A tyrosine on a loop beside an acidic helix marked the binding site on the target, a bacterial DUF1488 domain-containing protein. Several side chains of the starting nanobody gathered around it. All structures and binding effects described here were computed predictions, not laboratory measurements.

Target sequence: MYCEAIHCADTRTIRFAIYPDGLDGPRITAHISEAALRGLEDAPLHDDADLAEACEAHFDCIEAKALERYREAPSRPILLEAEDLSACALPH

Starting nanobody: QLQLVESGGGLVQAGGSLRLSCTASGSTQIAGWFRQGPGKEREFVAYIYVSVGTTYYADSVKGRFTISRDNAKNTLYLQMNSLKSEDTAVYYCAAKARIPSDSIVWGKGTRVTVSS

Modelled complex:
């Protein structure tokens, strides 16, 4: 499981990790908003299991964007919003 | 607990090829290979971001080694071509485990010997 099972209800985000400096580098914590995950899916996401599954299903794009953000500004917190993932949406 | 099992090591002549395999007992996010030659420190060889598929290589193996993954089999590969005597080492599969630990999980290693 690439996304952590912890759902942050107060912040409405799902937490995940990236490893921008490789296998023996530090673990960097990042977040993706529920809105961003819902924007990647056509059907409603009703519970934490649906959100975690959506994060897993799209993790290739989510991780790539988070890595990009880290490389642009390593000291800034990473929070992915819906507009960050617009290029990740599957064609209809 | 995540476990990694390597296979594919052996004796090979210089200029030859060998493919190493590493099967993981669970999901990994980043996985790769390190090696330790006689009298040397363990060194990075290659890693792959499992989901996005981006790969990275040590300069000493770039162009000769290829890391890849079969997601259906949860298996990591290292294709080693144009082998040289300096590639002789114990090769270790390594991966990051999921929470609660962010420690590297290591395989037991597989020995590769390149004879001239």
């Amino acid at each position: 499981m690439y996304c952590e099972a912890i759902h942050c209800a107060d912040t409405r985000t799902i937490r995940f990790a990236i490893y921008p400096d490789g296998l023996d580098g530090p673990r960097i914590t990042a977040h993706i908003s529920e809105a961003a995950l819902r924007g990647l899916e056509d059907a409603p996401l009703h519970d934490d299991a649906d959100l975690a599954e959506a994060c897993e299903a799209h993790f290739d794009c989510i991780e790539a964007k988070a890595l990009e953000r880290y490389r642009e500004a390593p000291s800034r917190p990473i929070l992915l919003e819906a507009e960050d993932l617009s290029a990740c949406a599957l064609p209809h | 607990q995540l476990q990694l099992v390597e296979s594919g090591g052996g004796l090979v002549q210089a200029g030859g090829s060998l493919r190493l395999s590493c099967t993981a007992s669970g999901s990994t996010q980043i996985a790769g290979w390190f090696r330790q030659g006689p009298g040397k420190e363990r060194e990075f060889v290659a890693y792959i971001y499992v989901s996005v598929g981006t790969t990275y290589y040590a300069d000493s193996v770039k162009g000769r080694f290829t890391i890849s993954r079969d997601n259906a089999k949860n298996t990591l590969y290292l294709q080693m071509n144009s082998l040289k005597s300096e590639d002789t080492a114990v090769y270790y599969c390594a991966a990051k485990a999921r929470i609660p630990s962010d420690s590297i999980v290591w395989g037991k290693g597989t020995r590769v010997t390149v004879s001239s």

Residues were numbered sequentially along each chain, not by an antibody scheme. Each mutant was made from the parent, the best nanobody so far, and compared with it.

## T28E+Y56R

Binder T28 grazed target Y2, and binder Y56 grazed target R71. Computed binding went down when both were replaced. No reliable pose emerged, and such faint contacts did not explain the loss.

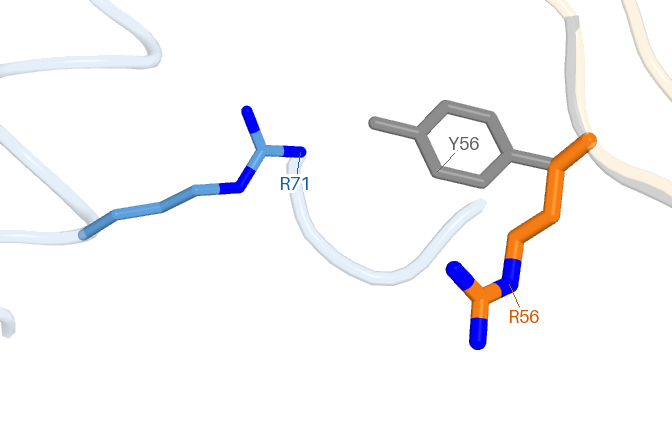
Y56R is overlaid on the parent's pose near target R71, with the old side chain gray, the new one orange and the target blue. Dashes in these pictures mark polar contacts in a single prediction; the description keeps to bonds found in a majority of the models.

## I30M+A31R

Binder I30 lay against target Y19, G22 and L23, while A31 just reached L23. The pair was predicted to destabilize the complex, leaving its geometry uncertain. The longer side chains may have fitted poorly against the target loop.

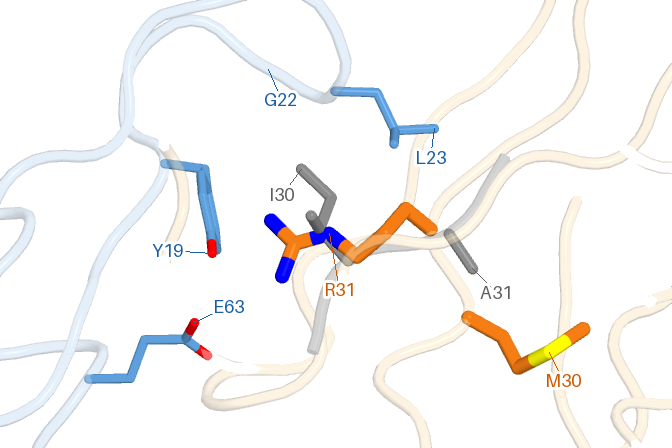
I30M+A31R is overlaid on the parent's pose beside target Y19, G22 and L23.

## Q29D

Binder Q29 touched target Y2, Y19 and F59 and hydrogen-bonded to E63 and the A17 backbone. Aspartate was expected to reduce affinity and gave no dependable pose. It probably cost the amide's reach and hydrogen-bond donor while bringing negative charge near target E63.

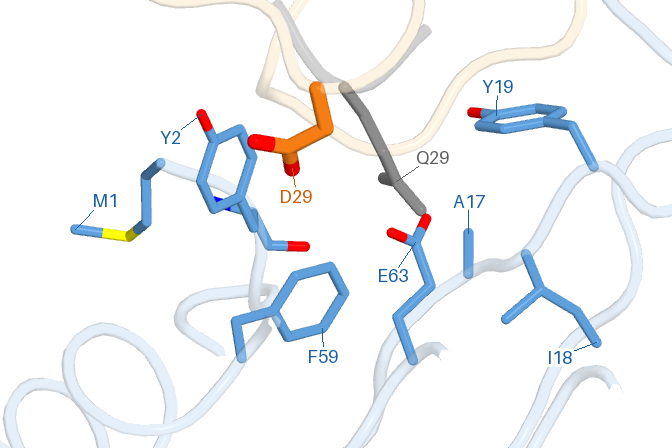
Q29D is overlaid on the parent's pose among target A17, Y19, F59 and E63.

## Y49R

Binder Y49 rested on target Y19 and L67 and hydrogen-bonded to the Y19 and P20 backbone. The result was a predicted loss, without a convincing pose. In this parent, arginine apparently could not make up for the ring's packing.

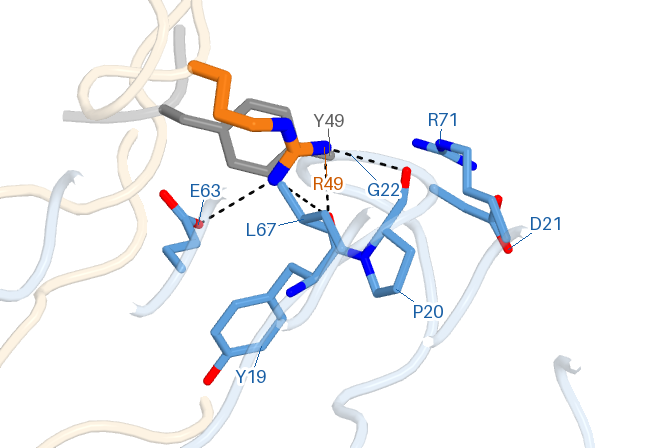
Y49R is shown with target Y19, P20, E63 and L67.

## I99V

Binder I99 made only glancing contact with target R27. Computed binding went up with valine, and this mutant became the parent. V99 brushed target M1 and Y2, and binder S27 gained packing against Y2. The smaller side chain may have let neighboring residues settle closer.

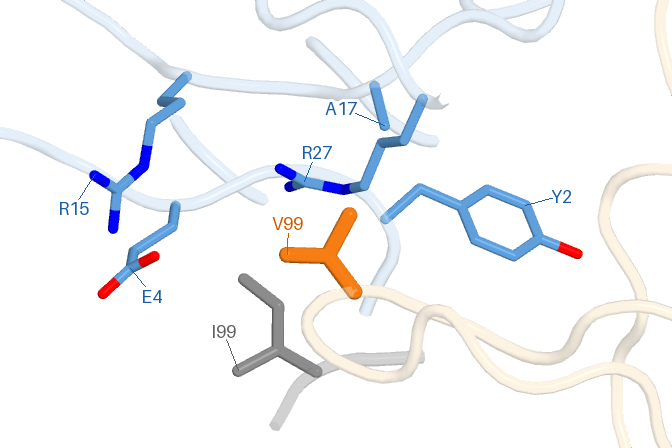
I99V is shown with target Y2, A17 and R27.

## V52D+K96I+V99L

Binder K96 lay on target Y19 and L23 and hydrogen-bonded to the L23 and G25 backbone. V52 skimmed target D60, E63 and A64, and V99 skimmed target M1 and Y2. The mutant was predicted to diminish binding sharply and could not be placed reliably. Lost lysine bonds or an aspartate facing the acidic helix could have contributed.

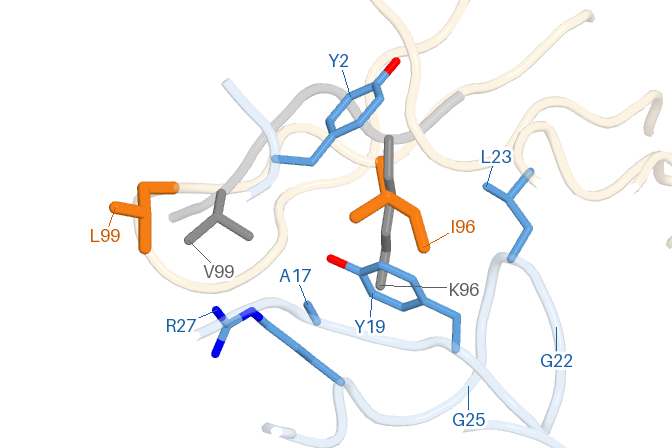
K96I+V99L is overlaid on the parent's pose near target Y2, Y19, L23 and G25.

## A95F+K96W+D102W

Binder A95 just reached target L23, K96 held the loop around target Y19 and L23, and D102 leaned on target R27. A large predicted loss followed, with no trustworthy pose. Three bulky aromatics may have overcrowded the interface.

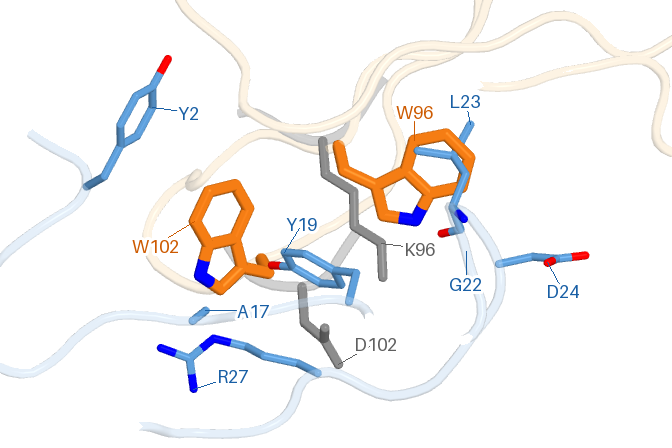
K96W+D102W is overlaid on the parent's pose near target Y19, L23 and R27.

## K96V+S101L+D102G

Binder K96 held the same target loop, S101 grazed target Y19, and D102 rested on target R27. Together the replacements were expected to enhance affinity, and all three were carried forward.

The pose shifted. V96 packed against target Y19, and L101 against target I6, R15 and F16. The backbones of L101 and G102 hydrogen-bonded to target R27, and that of G102 also to Y19. Binder R98 gained a salt bridge to target D60 and a bond to the E56 backbone, although binder Q29 lost its hold on target A17 and Y19. The gain probably reflected a reseating of the binder's whole third binding loop.

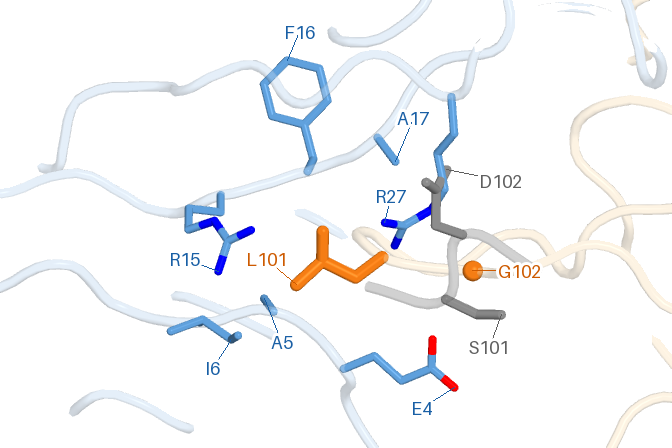
S101L+D102G is shown near target I6, R15, F16 and R27, with the old binder overlaid on the new pose.

## Y49R+V99F+I104K

Binder Y49 touched target Y19 and bonded to the Y19 and P20 backbone. V99 skimmed target E56 and F59, and I104 covered target Y19 and L23. Computed binding was essentially unchanged, so the parent stayed.

R49 formed a salt bridge with target E63, F99 lay on target I6, C55 and E56, and K104 bonded to the target L23 backbone. Lost packing on target Y19 and a lost bond from binder R98 to target E56 may have offset these additions.

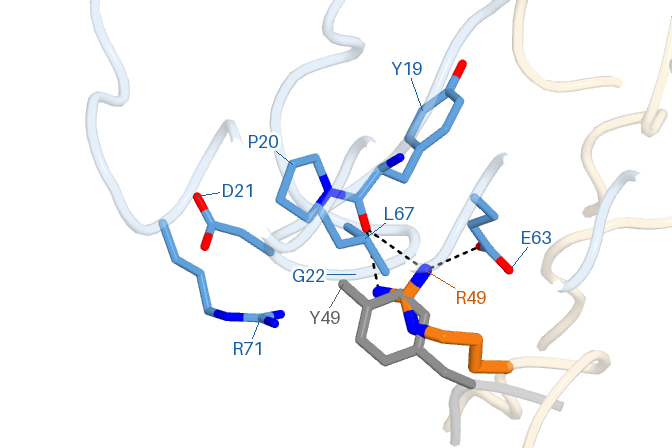
Y49R is shown beside target Y19, E63 and L67.

## S103G

Binder S103 only brushed target Y19 and R27. Glycine was predicted to destabilize the complex severely, and no clear pose remained. The contacts did not explain this, but a second glycine beside binder G102 may have made the loop too flexible.

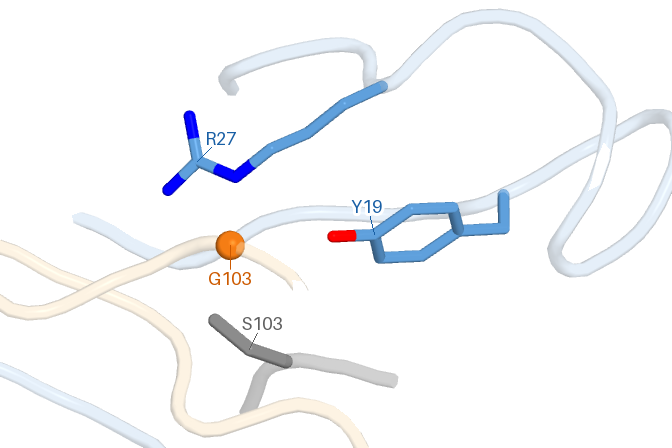
S103G is shown with target Y19 and R27.

## Y49R+P100S

Binder Y49 bonded to the target Y19 and P20 backbone, while P100 touched target F16 and C55 and paired backbone to backbone with A17. The combination was predicted to boost binding and became the parent.

R49 kept both backbone bonds and added a salt bridge to target E63 and packing on L67. S100 kept the bond to target A17, binder Q29 regained its own, and binder R98 gained a salt bridge to target E56. Since Y49R alone had been a predicted loss in the starting design, its value probably depended on the shifted pose or on P100S.

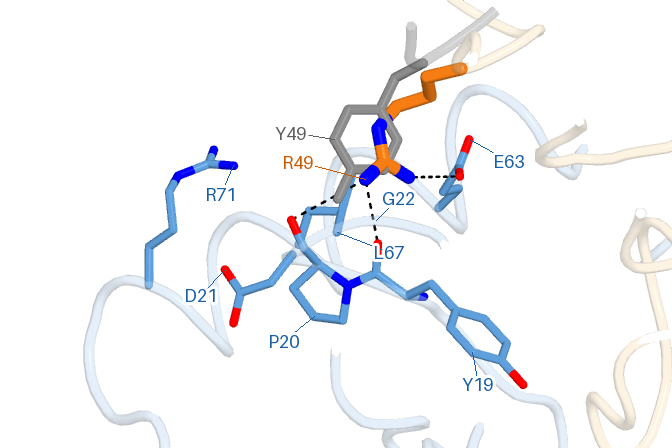
Y49R is shown among target Y19, P20, E63 and L67.

## A31M+G32A+L101V+S103N

Binder A31 and G32 barely reached target L23. L101 lay on target A5 and R15 and bonded to R27, and S103 grazed target Y19 and R27. This mutant brought a predicted gain, and all four replacements were kept.

A32 now packed against target L23, V101 retained the backbone bond to target R27, and N103 brushed R27. M31 had no consistent contact. Binder Q29 and Y47 gained bonds to the target backbone at Y19 and G22, respectively. A snugger fit around that loop was plausible, though no replacement could be credited alone.

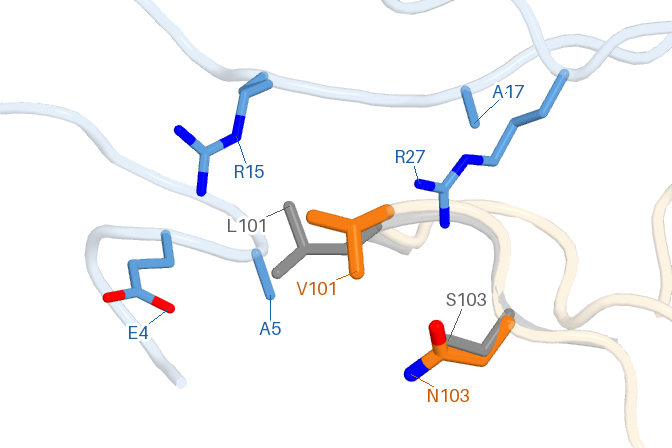
L101V+S103N is shown with target A5, R15 and R27.

## Q29I+Y47R+A94I+V101Y

Binder Q29 bonded to the target A17 and Y19 backbone, and Y47 lay on target D21 and G22. A94 grazed target L23, and V101 bonded to target R27. Computed binding went down steeply, leaving no credible pose. Isoleucine's inability to make the glutamine's hydrogen bonds was one possible cause.

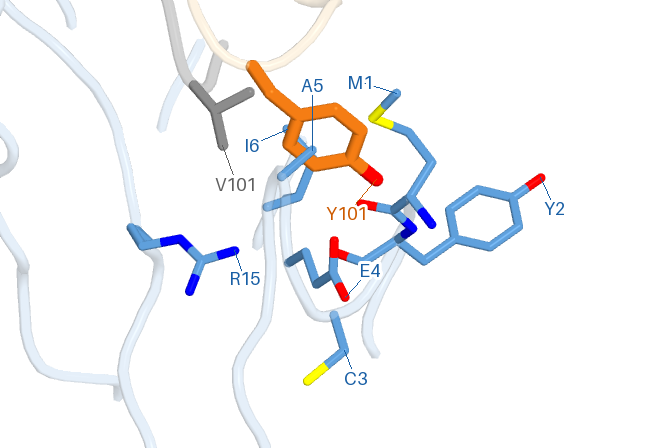
V101Y is overlaid on the parent's pose near target A5, I6 and R15.

## Y47D+R49L+S51F+N103R

Binder Y47 covered target D21 and G22, R49 and S51 both engaged target E63, and N103 brushed target R27. The replacements were expected to reduce affinity greatly, and the pose was unresolved. Removing both partners of E63 while placing an acid near target D21 probably mismatched this negative surface.

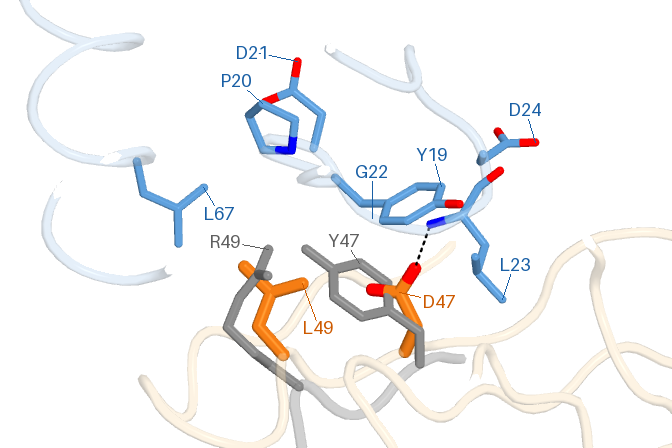
Y47D+R49L is shown with target Y19, D21, G22 and L67.

## Y47W+R49K+V96L+S100N

Binder Y47 bonded to target G22, and R49 to target Y19, P20 and E63. V96 rested on target Y19, and S100 paired with the target A17 backbone. Although chemically conservative, the set produced a large predicted loss and no reliable pose. Lysine may have been unable to reproduce arginine's spread of bonds, and the larger residues may have crowded the site.

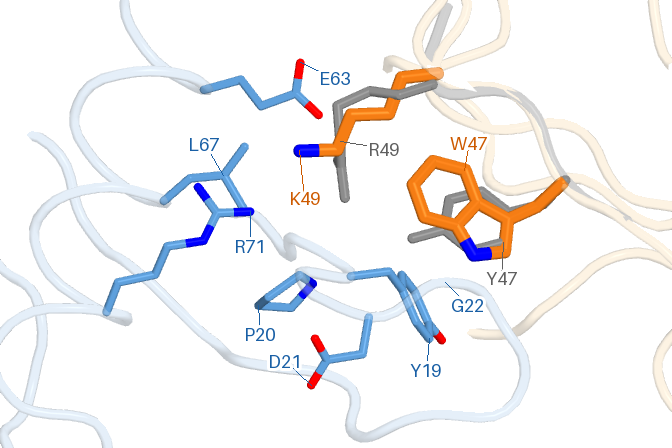
Y47W+R49K is overlaid on the parent's pose near target Y19, P20, G22 and E63.

## Y47L+R98K+S100K

Binder Y47 lay on target D21 and G22, R98 bridged target E56 and D60 while touching F59, and S100 paired with target A17. Binding was predicted to diminish markedly, with the binder's placement uncertain. Losing the tyrosine's hydrogen bond or arginine's reach across two acids could have been responsible.

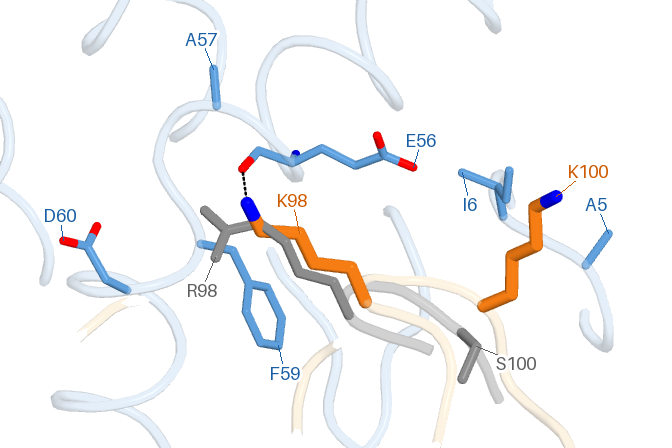
R98K+S100K is shown with target E56, F59 and D60.

## A97P+V99L+V101L+N103G

Binder A97 had no lasting contact, V99 sat on target C55, E56 and F59, V101 bonded to target R27, and N103 brushed it. The mutant was predicted to destabilize the complex strongly.

The leucines nevertheless touched more of the target, L99 adding I6 and A52, and L101 adding A5, R15 and F16. Meanwhile binder Q29 and I104 lost contacts with target Y19, and binder R98 lost its salt bridge to target E56. Proline or glycine may have disturbed the loop's shape, consistent with S103G earlier.

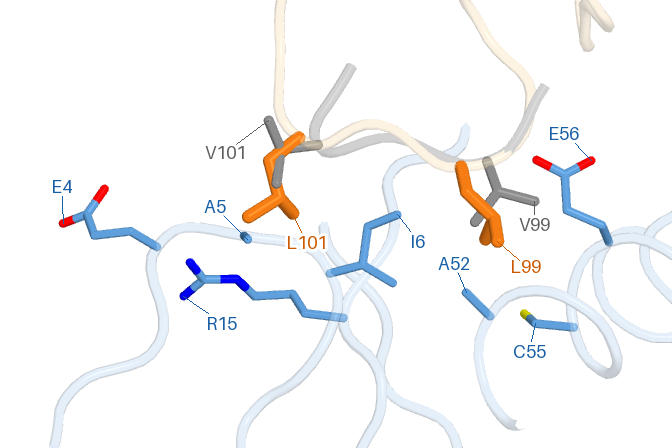
V99L+V101L is shown with target A5, I6, R15, A52 and C55.

## Y47W+R49Q+G102V

Binder Y47 bonded to target G22, R49 linked the target loop to E63, and the G102 backbone bonded to target Y19. Computed binding went far down, and no pose was dependable. Glutamine could not form the salt bridge, and valine may not have suited the backbone shape that glycine allowed.

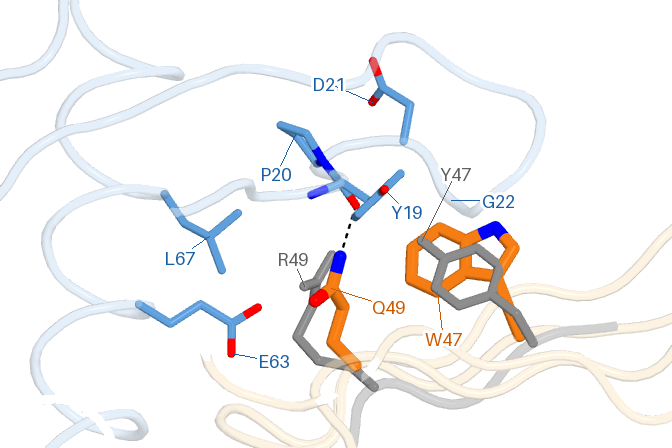
Y47W+R49Q is shown with target Y19, G22 and E63.

## Y47K+S51R

Binder Y47 lay over target D21 and G22, while S51 touched target D60 and hydrogen-bonded to E63. Despite adding positive charge near acids, the pair was expected to reduce affinity substantially and gave no clear pose. Charge apparently could not substitute for the fit of a flat ring or a small hydroxyl side chain.

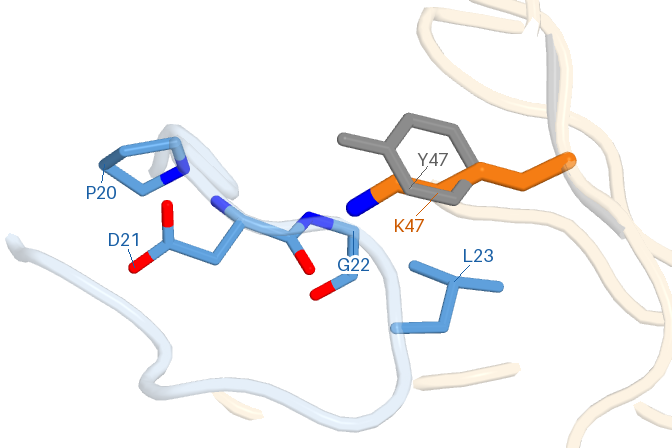
Y47K is overlaid on the parent's pose beside target P20, D21, G22 and L23.

## The resulting design

The best design was the A31M+G32A+L101V+S103N mutant, which also inherited Y49R+K96V+I99V+P100S+D102G. It showed a large predicted gain over the start, with a confidently modelled interface.

Final sequence: QLQLVESGGGLVQAGGSLRLSCTASGSTQIMAWFRQGPGKEREFVAYIRVSVGTTYYADSVKGRFTISRDNAKNTLYLQMNSLKSEDTAVYYCAAVARVSVGNIVWGKGTRVTVSS

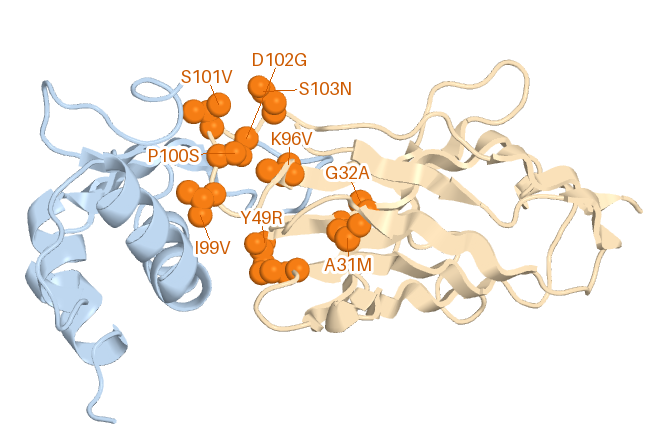
The whole final complex is shown with the target pale blue, the binder pale orange and side chains that differ from the start as orange spheres.

## What the target wanted

The predictions favored hydrogen bonds to the target's backbone from A17 to G22, supplied by binder Q29, Y47, R49 and the main chain of S100. They also favored well-placed arginines along the acidic helix: binder R49 at target E63, helped by a small S51, and binder R98 at target E56 and D60. Hydrophobic binder residues I30, A32, F34, V96 and I104 covered target Y19 and L23, while a compact V99 met target C55 and F59. Binder V101 and G102 contributed through their backbones.

The clearest things to avoid were aspartate at binder position 29 and glycine at 103, each a predicted loss alone. Every mutant replacing Y47, S51, R98 or the established R49 also lost computed binding, though always alongside other replacements. Overall, the predictions favored preserving loop shape and this hydrogen-bond network over simply adding bulk or positive charge.